Interviewer: The target is an NADPH-dependent FMN reductase-like domain-containing protein from unclassified Candidatus Omnitrophota. The site spans helices and neighbouring loops, and the binder is a 65-residue minibinder.

Target: MKILGISGSPKKEGFTNLLLNEALDGARAGGAGTDKIILNDLDFKPCQACGGCDETGVCVLSDDMRAVYEKLEHADGFIIASPIYFGTVTAQLKAMIDRCQSLWVKKYILKKGMARPKSRKGIFICVAGKDNREYFESAKKIINIFFVTLDVEYAGELFVCGTNKMTNNSKKLKDALLKSYELGLSLDKI

Starting binder: GKQDEEELLALLRSRIEKAIAEGDDDSFKSYRALLFLNLPDTDYYKQVKRENGPPDDDELNVFDF

Predicted starting complex, target first:
């Protein structure tokens, strides 16, 4: 069983990636193998709307998304993590999701669904600096569409706001770290 | 509460020790910053500070975004 973590955060040492790492540790404790993609480390373009995937279900662009597609296909479950930037997930994460247009074509137009014997599960972790939960639902909508395209069941979430004021709040910090770990562990119960 | 601080300390210690063992410098820096920001008066933070130094100023933004 292999669980794929994907971070949209541009801040490698930030709280988004910390929570992602906790969830991946939880998945490993349950016996899963894990892999991680930090999208900001990759060099790729957003979807160019070129139509090049229309007959094959395969994107024609040759960039770092090639390795991402391989990992998306072979993972047995997913942990997606992003901060809220300007009302939703980061641009890096949305660009990767838009590049899944080729997978959408493969599934719905070409009718060549994934040759997987059963569905996979995914978890969404999202953080906001301000003490405001308003934008988590817009981010969740994007992740829901991404998961549907990949035949992934939305199986859990952790939304943490007010992270700008988390200093000296040991309970809130501890609870977030433990909940993230528990969500990752829960993926092994498929 | 005091129980929450004890549990957080045990968690952060576990993560710091794992990061050191694996040579994961990014994780080490993140957890050291959390330890400093939340539990700076503990014997364990004082040990980490002596052996590895305090967090750099730019590491103190661990809660940004």

Designer: Every structure and binding effect here is inferred by computation, not measured.

Interviewer: What do the binder mutations Ser27Asn, Asn38Phe and Asn52Phe do together?

Designer: Predicted binding is much stronger, and this variant becomes the baseline. On helix 2, Phe38 trades a hydrogen bond to the target's Asn168 backbone for packing against Met166, Thr167, Asn169, Ser170 and Leu173. Asn27 hydrogen-bonds to target Asn21, which serine only grazes, while position 52 makes no steady contact. Burying the Phe38 ring plausibly helps, but the mutations share the credit.

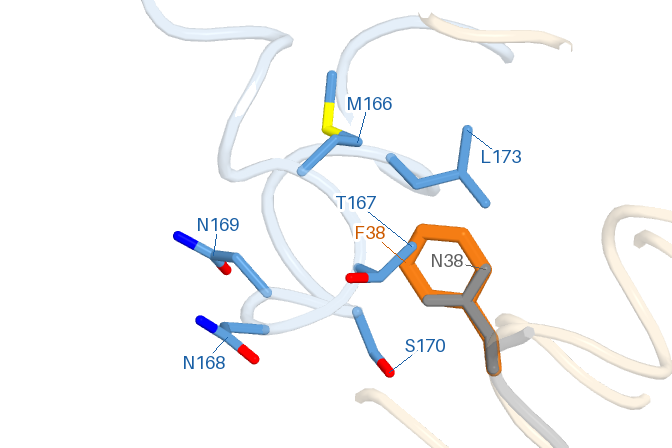
Asn38Phe beside target Met166 to Ser170 and Leu173, with the old side chain gray, the new orange and target residues blue. In every panel, a dashed line is a polar contact in that particular model; a bond that most other predictions lack is treated as absent in the text.

Interviewer: And Leu8Asn with Asn61Asp?

Designer: That variant underperforms badly in silico, with no reliable placement. In the baseline, Leu8 on helix 1 rests against target Ser170, Leu173 and Lys174, and Asn61 in the tail loop hydrogen-bonds to target Lys11. Losing nonpolar packing may be responsible, though either mutation could contribute.

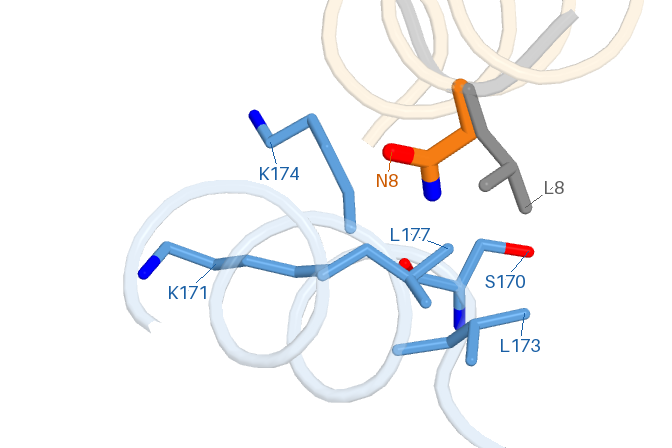
Leu8Asn, overlaid on the earlier pose, near target Ser170, Leu173 and Lys174.

Interviewer: What about Asp4Glu, Leu12Val and Leu34Met?

Designer: Predicted binding is sharply reduced. Glu4 keeps the salt bridge to target Lys174, Met34 still meets target Leu18 and Leu173, and Val12 loses only a glancing touch on target Leu177. The tail's contacts shift, but nothing clearly explains so large a drop.

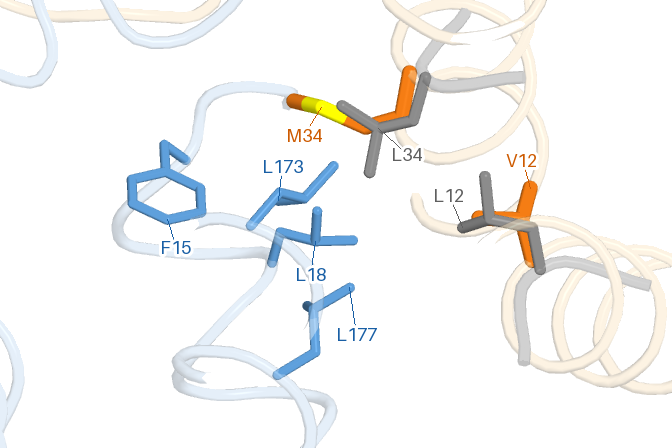
Leu34Met and Leu12Val with target Phe15, Leu18, Leu173 and Leu177.

Interviewer: How does Phe65Asn fare?

Designer: It is superior by the score and is carried forward. The binder's terminal phenylalanine lies against target Pro83, Tyr85 and Val127 to Gly129. Asparagine keeps the Pro83 contact and hydrogen-bonds to target Thr163 and, through its backbone, Tyr85. The binder's Asp64 backbone also bonds to target Lys11. Polar bonds seem to suit this spot better than bulk.

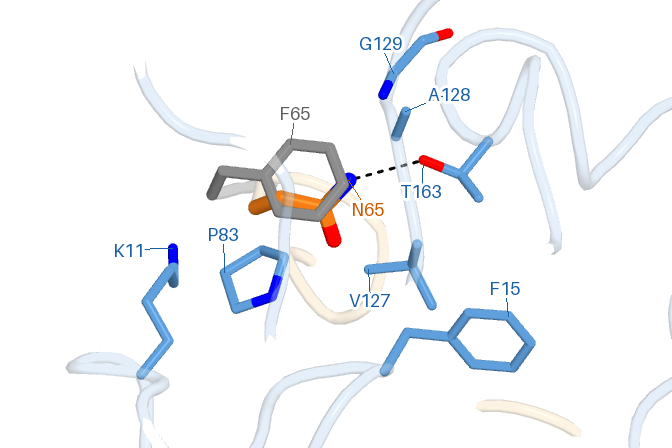
Phe65Asn among target Pro83, Val127, Ala128, Gly129 and Thr163.

Interviewer: What happens with Leu8Gly and Leu37Val?

Designer: Predicted binding is far weaker, and the pose is uncertain. Glycine removes the side chain lying against target Leu173 and Lys174 and may loosen helix 1. Valine shortens a helix 2 residue that touches target Thr167, so the cause could lie in either helix.

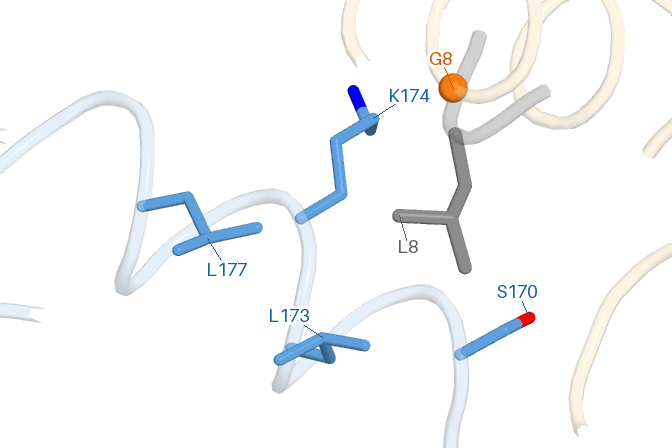
Leu8Gly facing target Ser170, Leu173, Lys174 and Leu177.

Interviewer: And Glu5Tyr with Phe38His?

Designer: The pair is markedly inferior by the score. His38 hydrogen-bonds to target Ser170 and the Met166 backbone, replacing phenylalanine's packing on both. Tyr5 loses glutamate's faint touch on target Ser170. The patch around position 38 may prefer a nonpolar ring, though that mutation is not isolated.

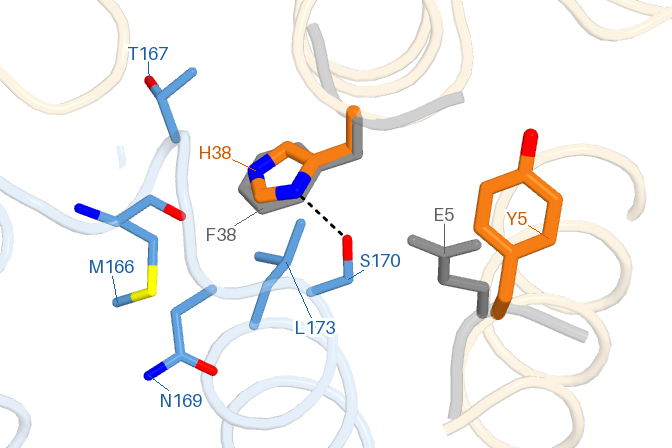
Phe38His and Glu5Tyr with target Met166, Thr167, Ser170 and Leu173.

Interviewer: What does Glu7Trp do?

Designer: It greatly reduces predicted binding. On helix 1, Glu7 forms a salt bridge with target Lys174. Tryptophan spreads over target Lys174, Leu177 and Leu178, while binder Leu11 loses its contact with Leu178. The added surface apparently cannot repay the lost charge pair.

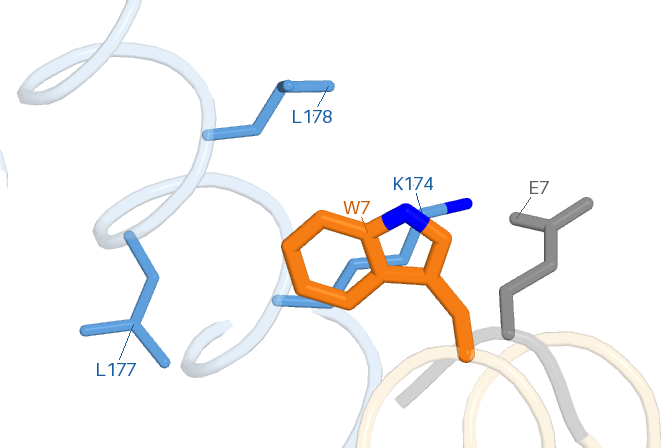
Glu7Trp beside target Lys174, Leu177 and Leu178.

Interviewer: How about Leu11Ala, Phe38Tyr and Asp64Arg?

Designer: This variant underperforms heavily in silico and yields no dependable pose. Alanine trims a leucine that meets target Leu177 and Leu178, tyrosine adds a hydroxyl to the ring by target Met166, and arginine puts positive charge where the backbone bonds to target Lys11. Any could be costly.

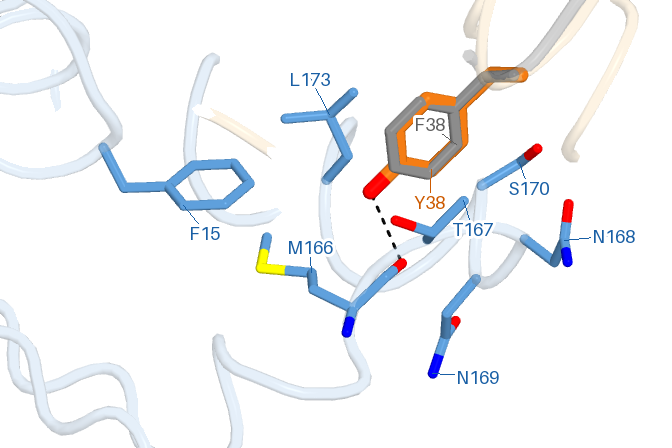
Phe38Tyr with target Phe15, Met166 to Ser170 and Leu173.

Interviewer: And Asp4Trp alone?

Designer: Predicted binding is much weaker. Tryptophan touches target Lys171 and Lys174 but cannot make aspartate's salt bridge to Lys174. As at position 7, this suggests that the lysine favors acidic partners.

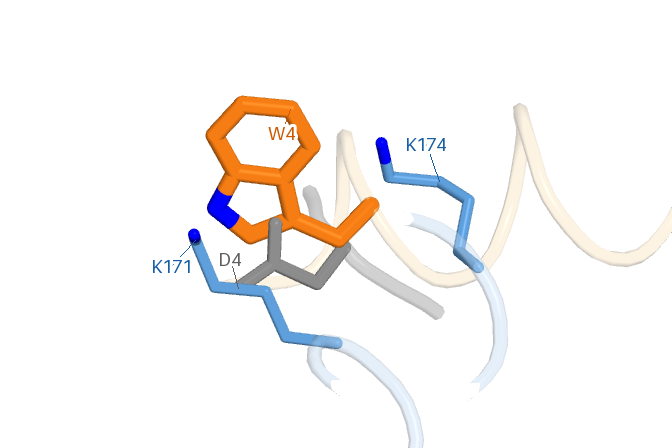
Asp4Trp next to target Lys171 and Lys174.

Interviewer: What comes of Val48Leu with Phe63Tyr?

Designer: By the score, it is far inferior. In the tail, Phe63 nestles against target Phe15, Thr163, Met166 and Thr167. Tyrosine hydrogen-bonds to Thr167 but leaves Phe15, and neighbouring tail contacts slip. The hydroxyl may displace the ring, although Leu48 on helix 3, with no steady target contact, could act through the fold.

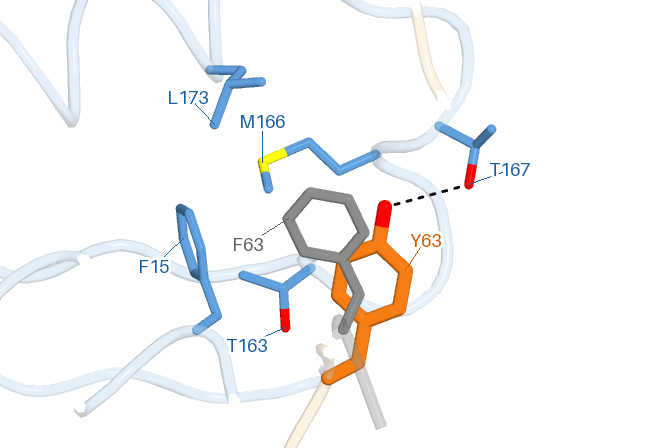
Phe63Tyr among target Phe15, Thr163, Met166 and Thr167.

Interviewer: And Lys29His, Phe38Val and Glu59Ser?

Designer: Together they leave predicted binding greatly reduced. Val38 reaches target Thr167 and Leu173 but no longer Met166 or Ser170, so it may underfill the patch. His29 and Ser59 only brush target Glu13. Any relief from removing Glu59's like charge there appears outweighed.

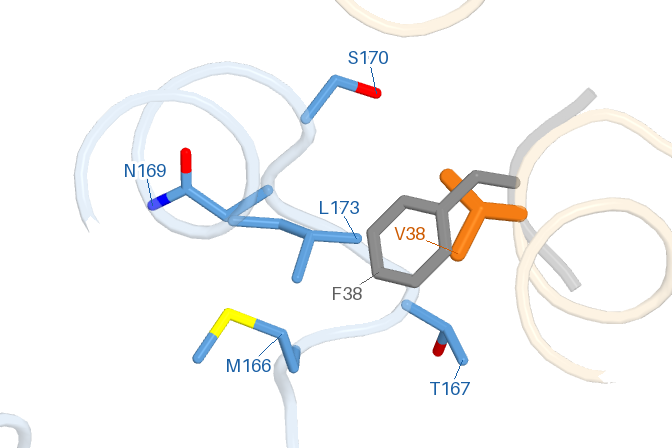
Phe38Val facing target Met166, Thr167, Ser170 and Leu173.

Interviewer: What about Val62Tyr?

Designer: It underperforms by a wide margin in silico. Tyrosine keeps valine's contacts with target Gly14 and Phe15, including the backbone hydrogen bond, and adds Glu13 and Leu18. These contacts do not explain the loss.

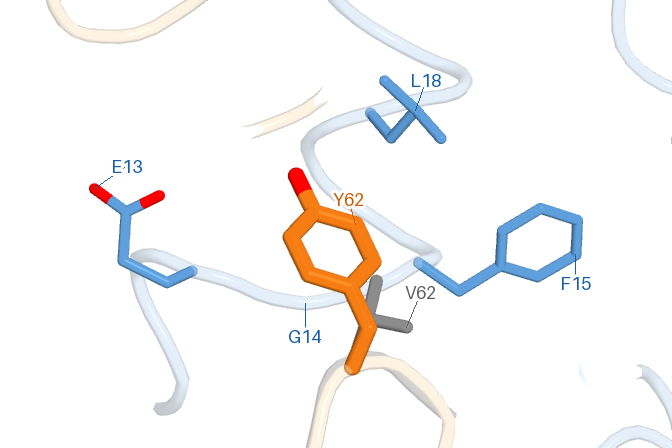
Val62Tyr beside target Glu13, Gly14, Phe15 and Leu18.

Interviewer: And Val62Tyr combined with Leu8Met and Phe63Leu?

Designer: Predicted binding is far weaker than the baseline's, with no trustworthy pose. Val62Tyr is already costly alone, so this says little about methionine near target Leu173 or about losing the ring beside target Phe15.

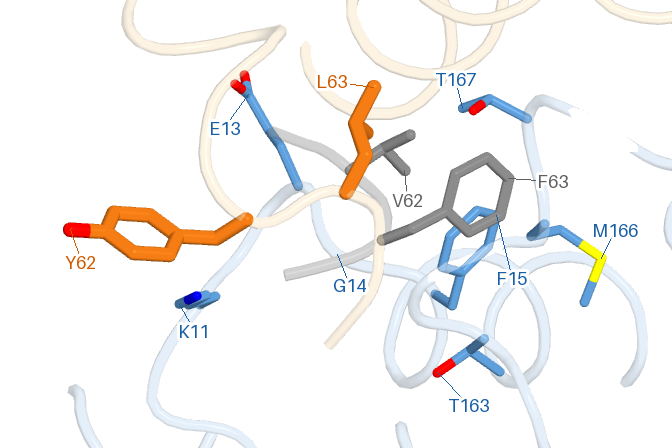
Phe63Leu and Val62Tyr with target Gly14, Phe15, Thr163 and Met166.

Interviewer: How does Asp64Val fare?

Designer: It is much inferior by the score. The backbone hydrogen bond to target Lys11 disappears, and valine finds no stable partner. Its branched side chain may restrict the tail's shape while offering nothing in return.

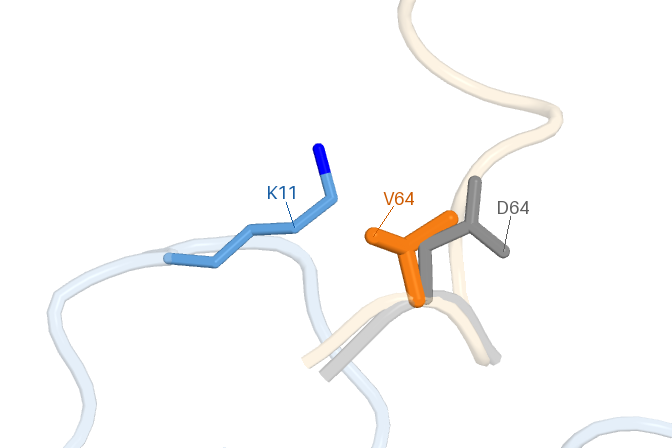
Asp64Val near target Lys11.

Interviewer: What do Ser30Gly and Glu59Ala do?

Designer: This variant outperforms the baseline in silico and replaces it. Position 30 on helix 2 only skims target Glu13 and Leu18 either way, while Ala59 removes a negative charge near Glu13. Binder Asp26 gains contact with target Lys12, and binder Asp64 now bonds to target Ser9. Reduced repulsion is plausible, but neither mutation is tested alone.

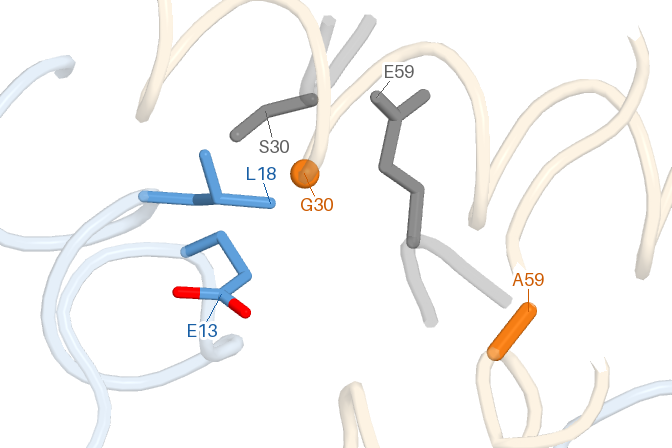
Ser30Gly and Glu59Ala with target Glu13 and Leu18.

Interviewer: And Asp64Trp?

Designer: Predicted binding is essentially unchanged, so Asp64 stays. In this baseline, aspartate hydrogen-bonds to target Ser9, Thr16 and, through its backbone, Tyr85. Tryptophan instead lies against target Phe15, Thr163 and Met166, and the backbone bond with Phe15 passes from binder Val62 to Phe63. Unlike valine, it may offset lost bonds with new packing.

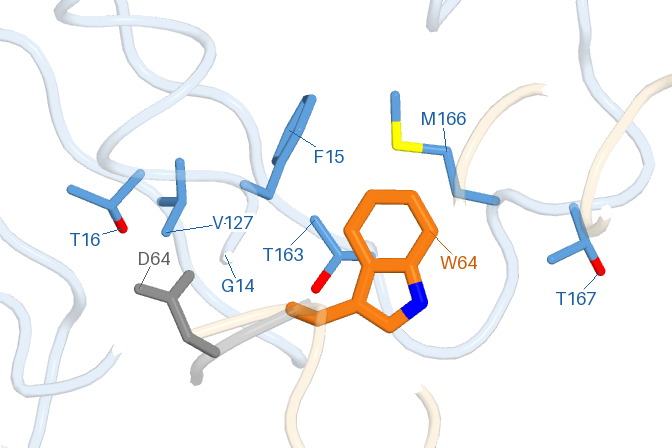
Asp64Trp among target Phe15, Thr16, Thr163 and Met166.

Interviewer: Which design is best overall?

Designer: The one carrying Ser27Asn, Ser30Gly, Asn38Phe, Asn52Phe, Glu59Ala and Phe65Asn. Its modelled interface is confident, and predicted binding is much stronger than at the start.

Final binder: GKQDEEELLALLRSRIEKAIAEGDDDNFKGYRALLFLFLPDTDYYKQVKREFGPPDDDALNVFDN

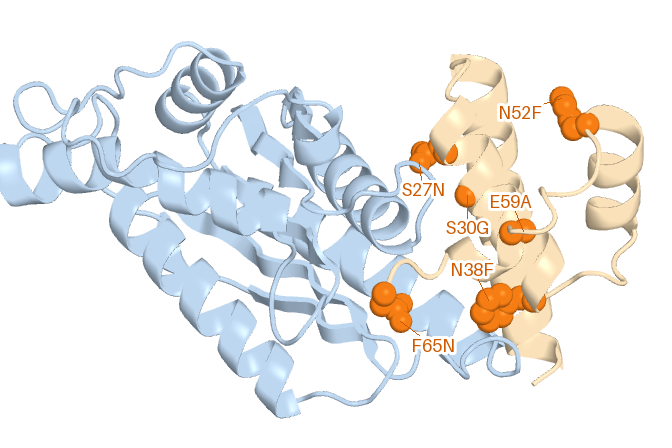
The final complex, with the target pale blue, the binder pale orange and side chains that differ from the start as orange spheres.

Interviewer: So what does this target want from a binder?

Designer: On helix 1, the predictions favor acidic Asp4 and Glu7 against target Lys174, beside Leu8 and Leu11 covering target Leu173, Leu177 and Leu178. On helix 2, they favor Phe38's nonpolar ring by target Met166 and Asn27's amide by target Asn21. The evidence for those leucines and for helix 2 comes only from combined mutations. Binder Arg15 and Lys18 pair with target Glu22 and Asp25 but are never varied.

In the tail, they favor compact Val62 and aromatic Phe63 at target Phe15, aspartate or tryptophan at 64, polar Asn65, and possibly a neutral residue at 59. They argue against trading salt bridges for bulk, placing tyrosine at 62 or valine at 64 and, less certainly, making positions 8 and 38 smaller or more polar.